# Substitutions in a nanobody against a HEPN domain protein

The surface this nanobody covers is part helix and part loop. Two helical stretches of the target, a bacterial HEPN domain-containing protein, offer charged side chains mixed with small and aromatic ones, while a neighboring loop offers proline, leucine and exposed backbone.

Target sequence: MNTHVEKWLNYAKADLEAAEVLVTHPKSFYSYQLTVLHCHQAIEKILKTFIVSNGGMPKKVHNLIYLLQESGLKLSKEIEEYVATLNPHYQPARYPDITYKGPILRYNEKTAKEHFKNTKEAFECIEKNIIQKK

Starting nanobody: QVQLVESGGGLVQAGGSLRLSCVVSGSGVRILNAGWYRQAPGKQRELVAAIDIFGSTMYVDSVKGRFTISKDNAKKTVYLQMNSLKPEDTADYFCNLLVSSSGFEFVWGQGTQVTVSS

Folding the sequences together gives this model.
């Protein structure tokens, strides 16, 4: 794994680690929205890492479905469906007055824990495709 | 080609009940996240109930305990059971779904009117 790919991977891992800390050691109710923000960013960056590992240049976008399609990566239907449900959280997890048109659940302990669990599963699956196949 | 049709709205007296349905069509369509929104005259559209891919639900405080969202992927349908209706529940109700088919997309319905009289 070259240094460029390794740097991308470490940034992605940092977001996953941040999500874990926030959901397991919350300091306020806002820790849960930040959990989901970092879940989104972890998946965005691990997808970009996969694209870079295959010699591509990832588009500068936050759309997880676009990145999944750009990557050519084939994941289980269940993981791809989860990634699609995470996609809308880029803006609402950052700003309190953003009205997002998709059906987004309020951020709380239960939903943040579900997001982290599923994000970690998706992350590890994508990571295996970086390490084992490249 | 995913199509979405809401139904079940109407005129009801305060204290009454209505069940809204949101039916999605198309080959191989699965409902992932779903939400019911409402828009009263002169107000912004607001999410009132949502259900996610895990089956977890959320309700705004004004409807909690009175409204129940559910989904049935076998019937490709999302429901909103509305009990103990109040005049302030009067609005156009819209279903928004994240669906899986050949890809992933958000689909809106055209809305169904609910009018609650005193």

Residues are numbered sequentially along each chain, not by an antibody scheme. Every structure and binding outcome here is a computer prediction, not a measurement.

At the start, the binder's CDR1 lies against target Glu81 and Thr85, with binder Arg30 forming a salt bridge to the glutamate. CDR2 extends toward the helix bearing Glu114, and CDR3 spans the surface from target Lys77 to Pro103. Each variant is built on, and compared with, the best design so far: the current lead.

## Tyrosine in place of Phe106

With tyrosine in place of the binder's Phe106, the forecast is little or no change in affinity. This CDR3 phenylalanine rests on target Pro88, Gly102 and Pro103, whereas the tyrosine only grazes Ala84, Pro88, Tyr100 and Pro103. Looser packing at no evident cost suggests that this ring bears little of the load. The starting design remains the lead.

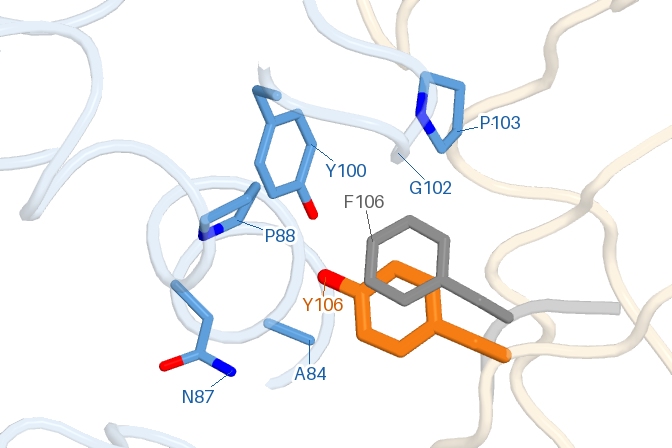
Tyrosine in place of binder Phe106 near target Pro88, Tyr100, Gly102 and Pro103, with the old side chain gray, the new one orange and target residues blue. Only one of the repeated predictions is pictured each time, with dashes for its possible hydrogen bonds; some don't hold up in repeat predictions, and the text doesn't count them.

## Isoleucine in place of Phe104

If isoleucine stands in place of binder Phe104, predicted affinity decreases. The CDR3 ring covers target Ile65, Glu80, Glu81 and Ala84, but the shorter, branched isoleucine reaches only Ala84. In this pose, the lost coverage of the helix is the likely cost, and phenylalanine stays.

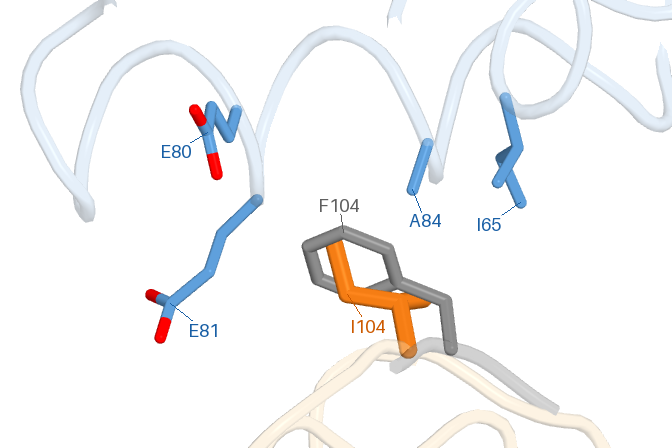
Isoleucine in place of binder Phe104, with target Ile65, Glu80, Glu81 and Ala84.

## Asparagine in place of Ser100

In the variant with asparagine in place of binder Ser100, modelled binding is about as strong as in the current lead. The CDR3 serine hydrogen-bonds to target Lys77 and Glu81. Asparagine keeps the bond and the packing with Glu81 but loses Lys77, and binder Phe106 lifts off target Pro88 and Gly102. Either small polar side chain appears to serve the glutamate, and the lead is unchanged.

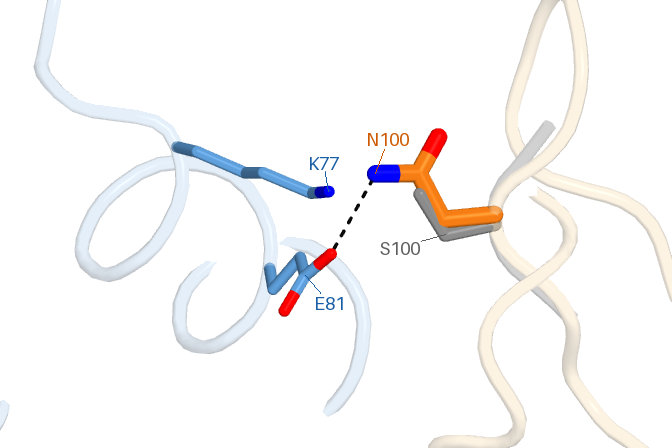
Asparagine in place of binder Ser100, with target Lys77 and Glu81.

## Glycine in place of Ile53

Putting glycine in place of binder Ile53 is predicted to destabilize the complex severely. The CDR2 isoleucine lies against target Glu81 and Thr85. The variant yields no reliable pose, so its contacts cannot be read. Glycine removes the side chain and frees the backbone, and either effect could unsettle the loop. Isoleucine is retained.

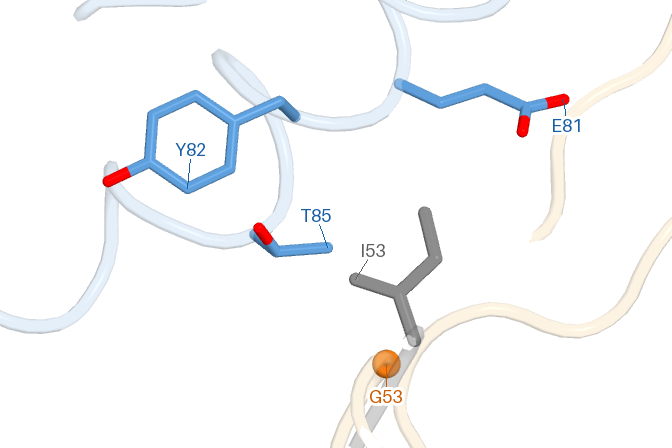
Glycine in place of binder Ile53, with target Glu81, Tyr82 and Thr85.

## Glutamate in place of Met58, threonine in place of Ser101

With glutamate in place of binder Met58 and threonine in place of binder Ser101, computed binding parallels the current lead. In CDR2, glutamate preserves methionine's packing against target Arg106 and adds a salt bridge. In CDR3, position 101 trades a glancing contact with target Lys77 for one with Ile65. A salt bridge need not pay, since charged groups give up water to form it, although the two substitutions might also offset each other. Neither is kept.

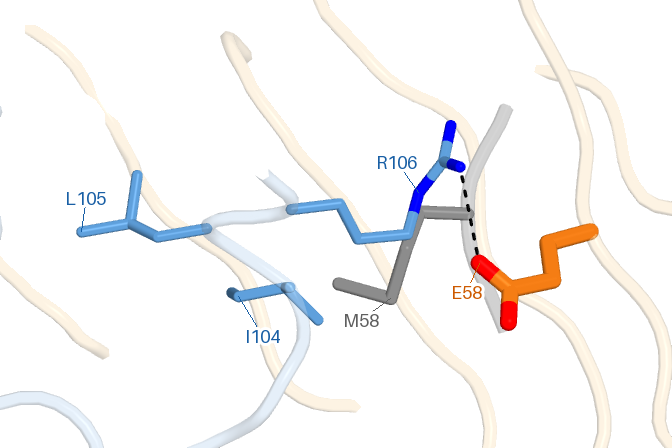
Glutamate in place of binder Met58, with target Ile104, Leu105 and Arg106.

## Glycine in place of Phe54

Glycine in place of binder Phe54 brings a predicted loss of affinity. The CDR2 ring sits against target Tyr82, Glu114 and Asn118, bridging both helical stretches, while glycine makes no lasting contact. Elsewhere, binder Leu32 leaves target Thr85 and binder Ser100 leaves Glu81. The ring therefore seems to steady more than its own site, and it stays.

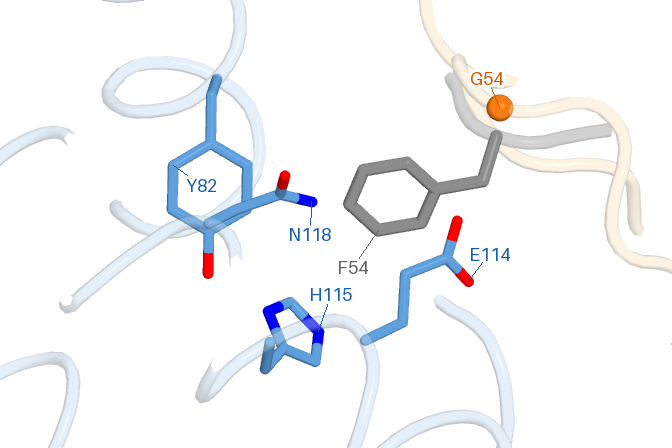
Glycine in place of binder Phe54, with target Tyr82, Glu114, His115 and Asn118.

## Glycine in place of Ala34, threonine in place of Ile53

When the binder has glycine in place of Ala34 and threonine in place of Ile53, affinity is expected to fall. CDR1 position 34 only brushes target Pro103 either way. Threonine, branched like isoleucine but smaller and polar, holds target Thr85 and loses Glu81. A need for nonpolar bulk at 53 would fit the earlier glycine result, but a more flexible CDR1 could also contribute. The pair is dropped.

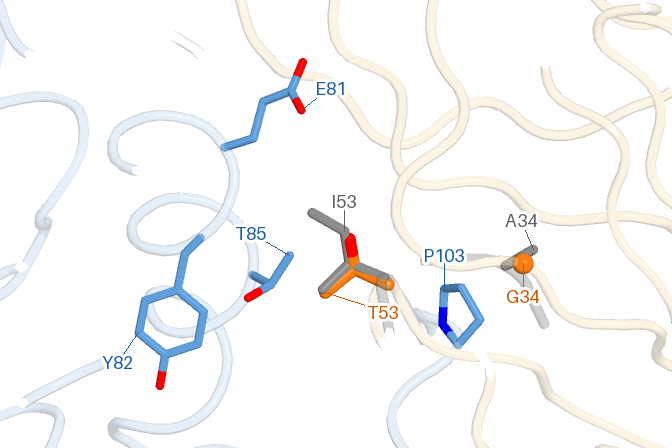
Threonine in place of binder Ile53 and glycine in place of Ala34, with target Glu81, Tyr82, Thr85 and Pro103.

## Serine in place of Asn33, asparagine in place of Ala50

The variant with serine in place of binder Asn33 and asparagine in place of binder Ala50 binds more weakly than the current lead in the prediction. Asn33 in CDR1 packs against target Thr85, and Ala50 in CDR2 lightly touches Leu105; neither replacement holds a contact. The binder shifts, separating its Leu32 from Thr85 and its Phe106 from Gly102, and breaking the hydrogen bond from framework Tyr37 to the Gly102 backbone. These losses plausibly explain the result, but cannot be assigned to one substitution. The lead stands.

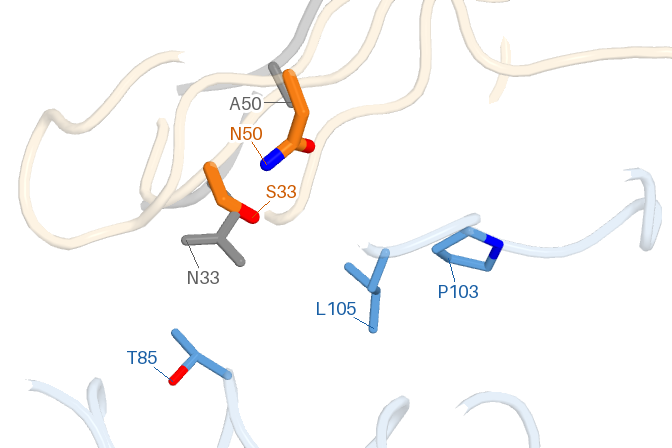
Serine in place of binder Asn33 and asparagine in place of Ala50, with target Thr85, Pro103 and Leu105.

## Tyrosine in place of Leu32 and of Thr57

Tyrosine in place of both Leu32 and Thr57 of the binder greatly destabilizes the modelled complex. In the lead, Leu32 in CDR1 lies on target Glu81 and Thr85, and Thr57 in CDR2 skims Leu105. No trustworthy pose emerges for the variant. A large, rigid ring may crowd either site, but we cannot tell which, and neither is carried forward.

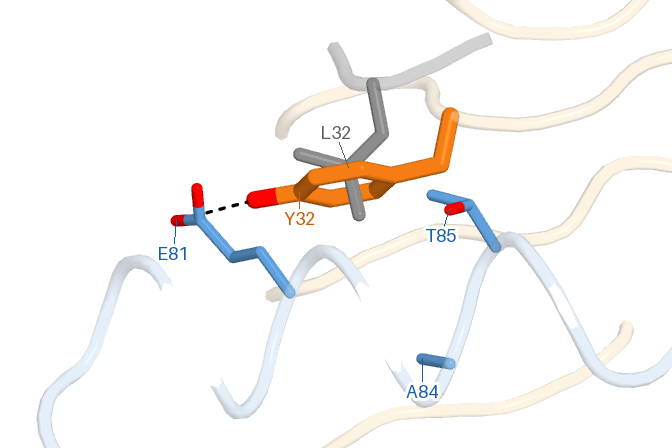
Tyrosine in place of binder Leu32, with target Glu81, Ala84 and Thr85.

## Tyrosine in place of Phe54

With tyrosine in place of binder Phe54, predicted binding falls short of the current lead. The ring still meets target Tyr82 and Asn118 and gains a hydrogen bond to Asn118. However, it loses Glu114, and binder Ile53 comes away from Glu81. Accommodating the hydroxyl apparently costs more in fit than the bond returns, so phenylalanine remains.

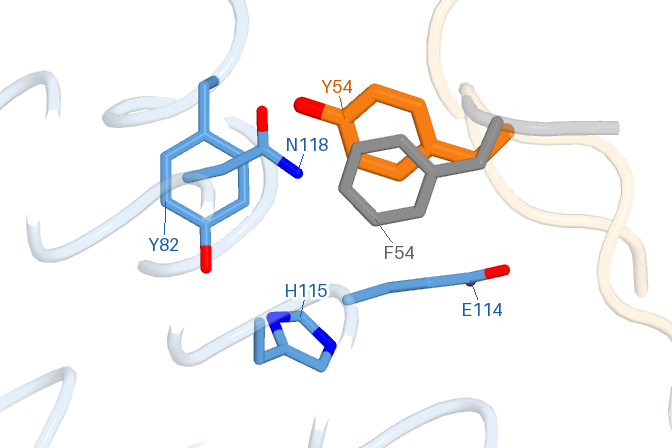
Tyrosine in place of binder Phe54, with target Tyr82, Glu114, His115 and Asn118.

## Glycine in place of Met58, tyrosine in place of Phe106

Glycine in place of binder Met58, together with tyrosine in place of binder Phe106, signals a predicted gain in affinity. Position 58 gives up target Arg106 and merely grazes Leu105, while position 106 keeps Pro103 but loses Pro88 and Gly102. These thinner contacts do not explain the gain. Since the tyrosine alone was neutral, the glycine or the combination is implicated, perhaps by letting CDR2 settle nearer the target loop. Both substitutions enter the new lead.

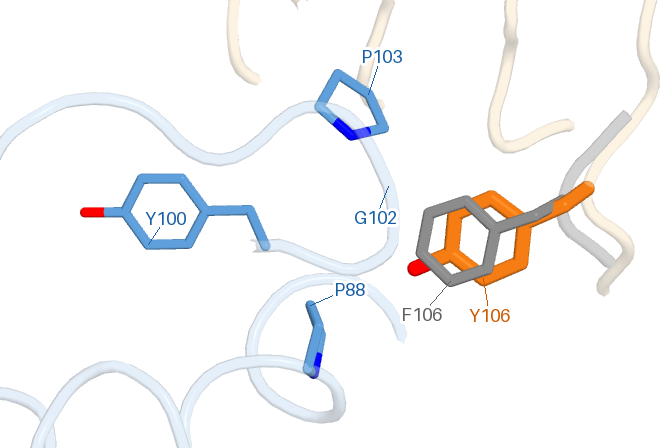
Tyrosine in place of binder Phe106, with target Pro88, Tyr100, Gly102 and Pro103.

## Arginine in place of Glu105

Given arginine in place of binder Glu105, computed affinity increases. Neither side chain at this CDR3 position makes steady contact with the target, yet the pose shifts. Binder Asn33 gains a hydrogen bond to the backbone of target Thr85 and packs against Tyr90, and binder Asp52 bonds to His115. In exchange, the binder's Tyr37, Ile53 and Leu98 lose contacts with target Gly102, Glu81 and Thr85, respectively. The benefit seems indirect, and the contacts do not show how the charge reversal produces it. This variant becomes the lead.

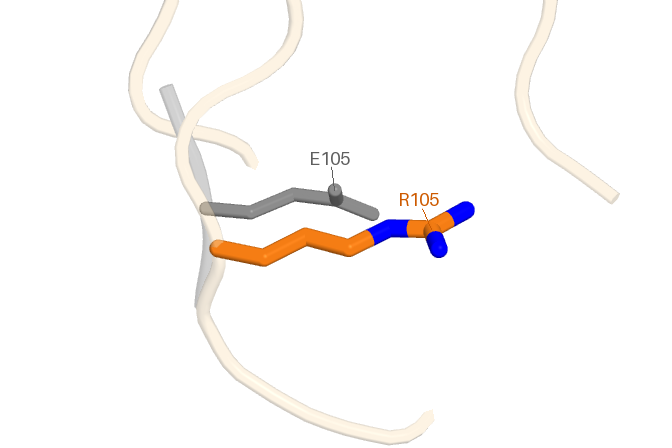
Arginine in place of binder Glu105, with no target residue near enough to be drawn.

## Isoleucine in place of Phe104, alongside Arg105

In this variant, with isoleucine in place of binder Phe104, modelled binding is stronger than in the current lead. Phenylalanine again covers target Ile65, Glu80, Glu81 and Ala84, but isoleucine now lies along Glu80 and Glu81, whose side chains have nonpolar stems. The same substitution reached only Ala84 in the starting design and was unfavorable. The intervening changes probably seat it differently, although contacts alone do not show why it beats the ring. Isoleucine is carried forward.

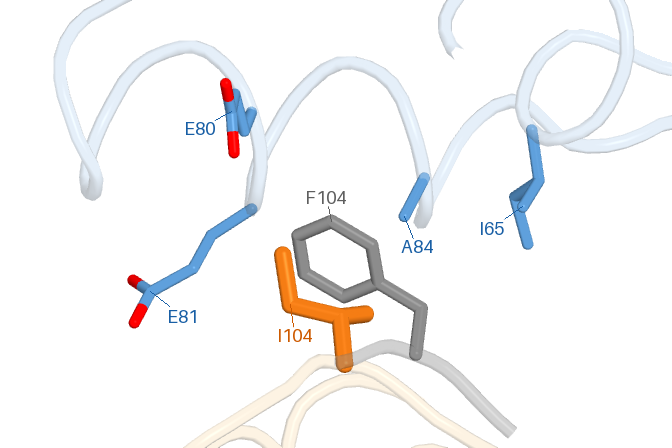
Isoleucine in place of binder Phe104, with target Ile65, Glu80, Glu81 and Ala84.

## Phenylalanine in place of Ile53, serine in place of Phe54

Phenylalanine in place of binder Ile53, with serine in place of binder Phe54, is expected to destabilize the complex. Position 53 keeps target Thr85 and adds Glu114. Position 54, which in the lead covers Tyr82, Thr111, Glu114 and His115, retains only Thr111. Moving the ring one place along evidently does not reproduce its fit, in keeping with the other Phe54 variants, though both substitutions may contribute. The lead is unchanged.

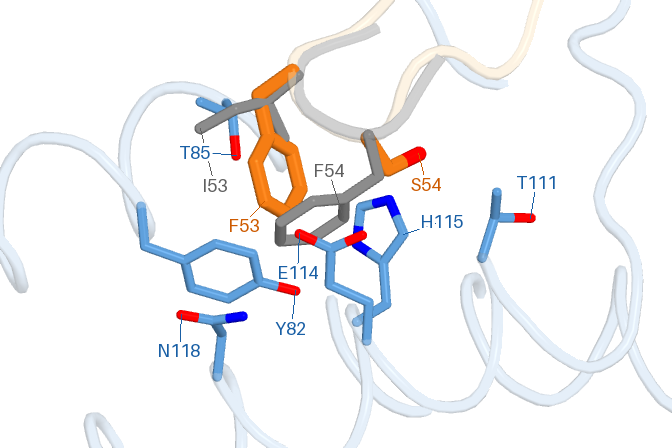
Serine in place of binder Phe54 and phenylalanine in place of Ile53, with target Tyr82, Thr85, Thr111, Glu114 and His115.

## Arginine in place of Leu32

With arginine in place of binder Leu32, predicted binding roughly matches the current lead. Leucine touches target Glu81 and Thr85. Arginine keeps only Thr85 and forms no salt bridge with the glutamate, while binder Ile104 exchanges Glu80 for Ala84. A flexible chain seems tolerable here, but an opposite charge nearby does not guarantee pairing. Leucine stays.

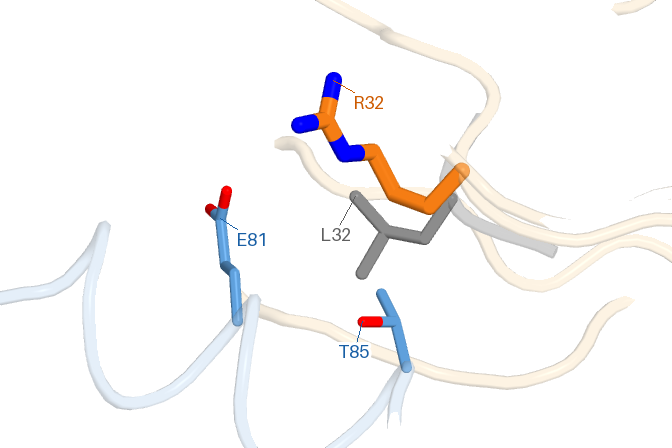
Arginine in place of binder Leu32, with target Glu81 and Thr85.

## The final design

The best design overall has glycine in place of Met58, isoleucine in place of Phe104, arginine in place of Glu105 and tyrosine in place of Phe106. It is predicted to bind far better than the start, with a confidently modelled interface.

Final nanobody: QVQLVESGGGLVQAGGSLRLSCVVSGSGVRILNAGWYRQAPGKQRELVAAIDIFGSTGYVDSVKGRFTISKDNAKKTVYLQMNSLKPEDTADYFCNLLVSSSGIRYVWGQGTQVTVSS

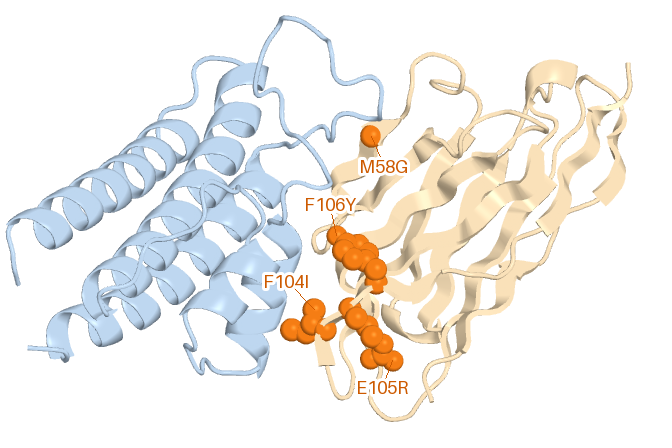
The whole final complex, with the target pale blue, the binder pale orange and the side chains that differ from the start as orange spheres.

## What this target wants from a binder

The predictions favor close coverage of the helix bearing target Glu81 and Thr85. Glu81 takes a salt bridge from binder Arg30 and a hydrogen bond from a small polar residue at 100. Nonpolar side chains at binder positions 32, 53, 98 and 104 pack along this helix, and Asn33 bonds to its backbone. The preferred size at 104 depends on the surrounding design.

Between target Tyr82 and the helix bearing Glu114, the predictions favor phenylalanine at binder position 54, flanked by polar Asp52 and Ser56, which bond to His115 and Thr111. At the target loop, binder Thr57 pairs backbone to backbone with Arg106, and framework Leu47 and Val60 rest on Pro103. Glycine at binder 58 is favored in the company of Tyr106, as is arginine at 105, despite its lack of direct contact.

The predictions argue against shrinking Ile53, removing or hydroxylating the Phe54 ring, placing tyrosines at both 32 and 57, and combining serine at 33 with asparagine at 50. An added salt bridge or hydrogen bond is not enough by itself, so judge each substitution by how the whole binder sits.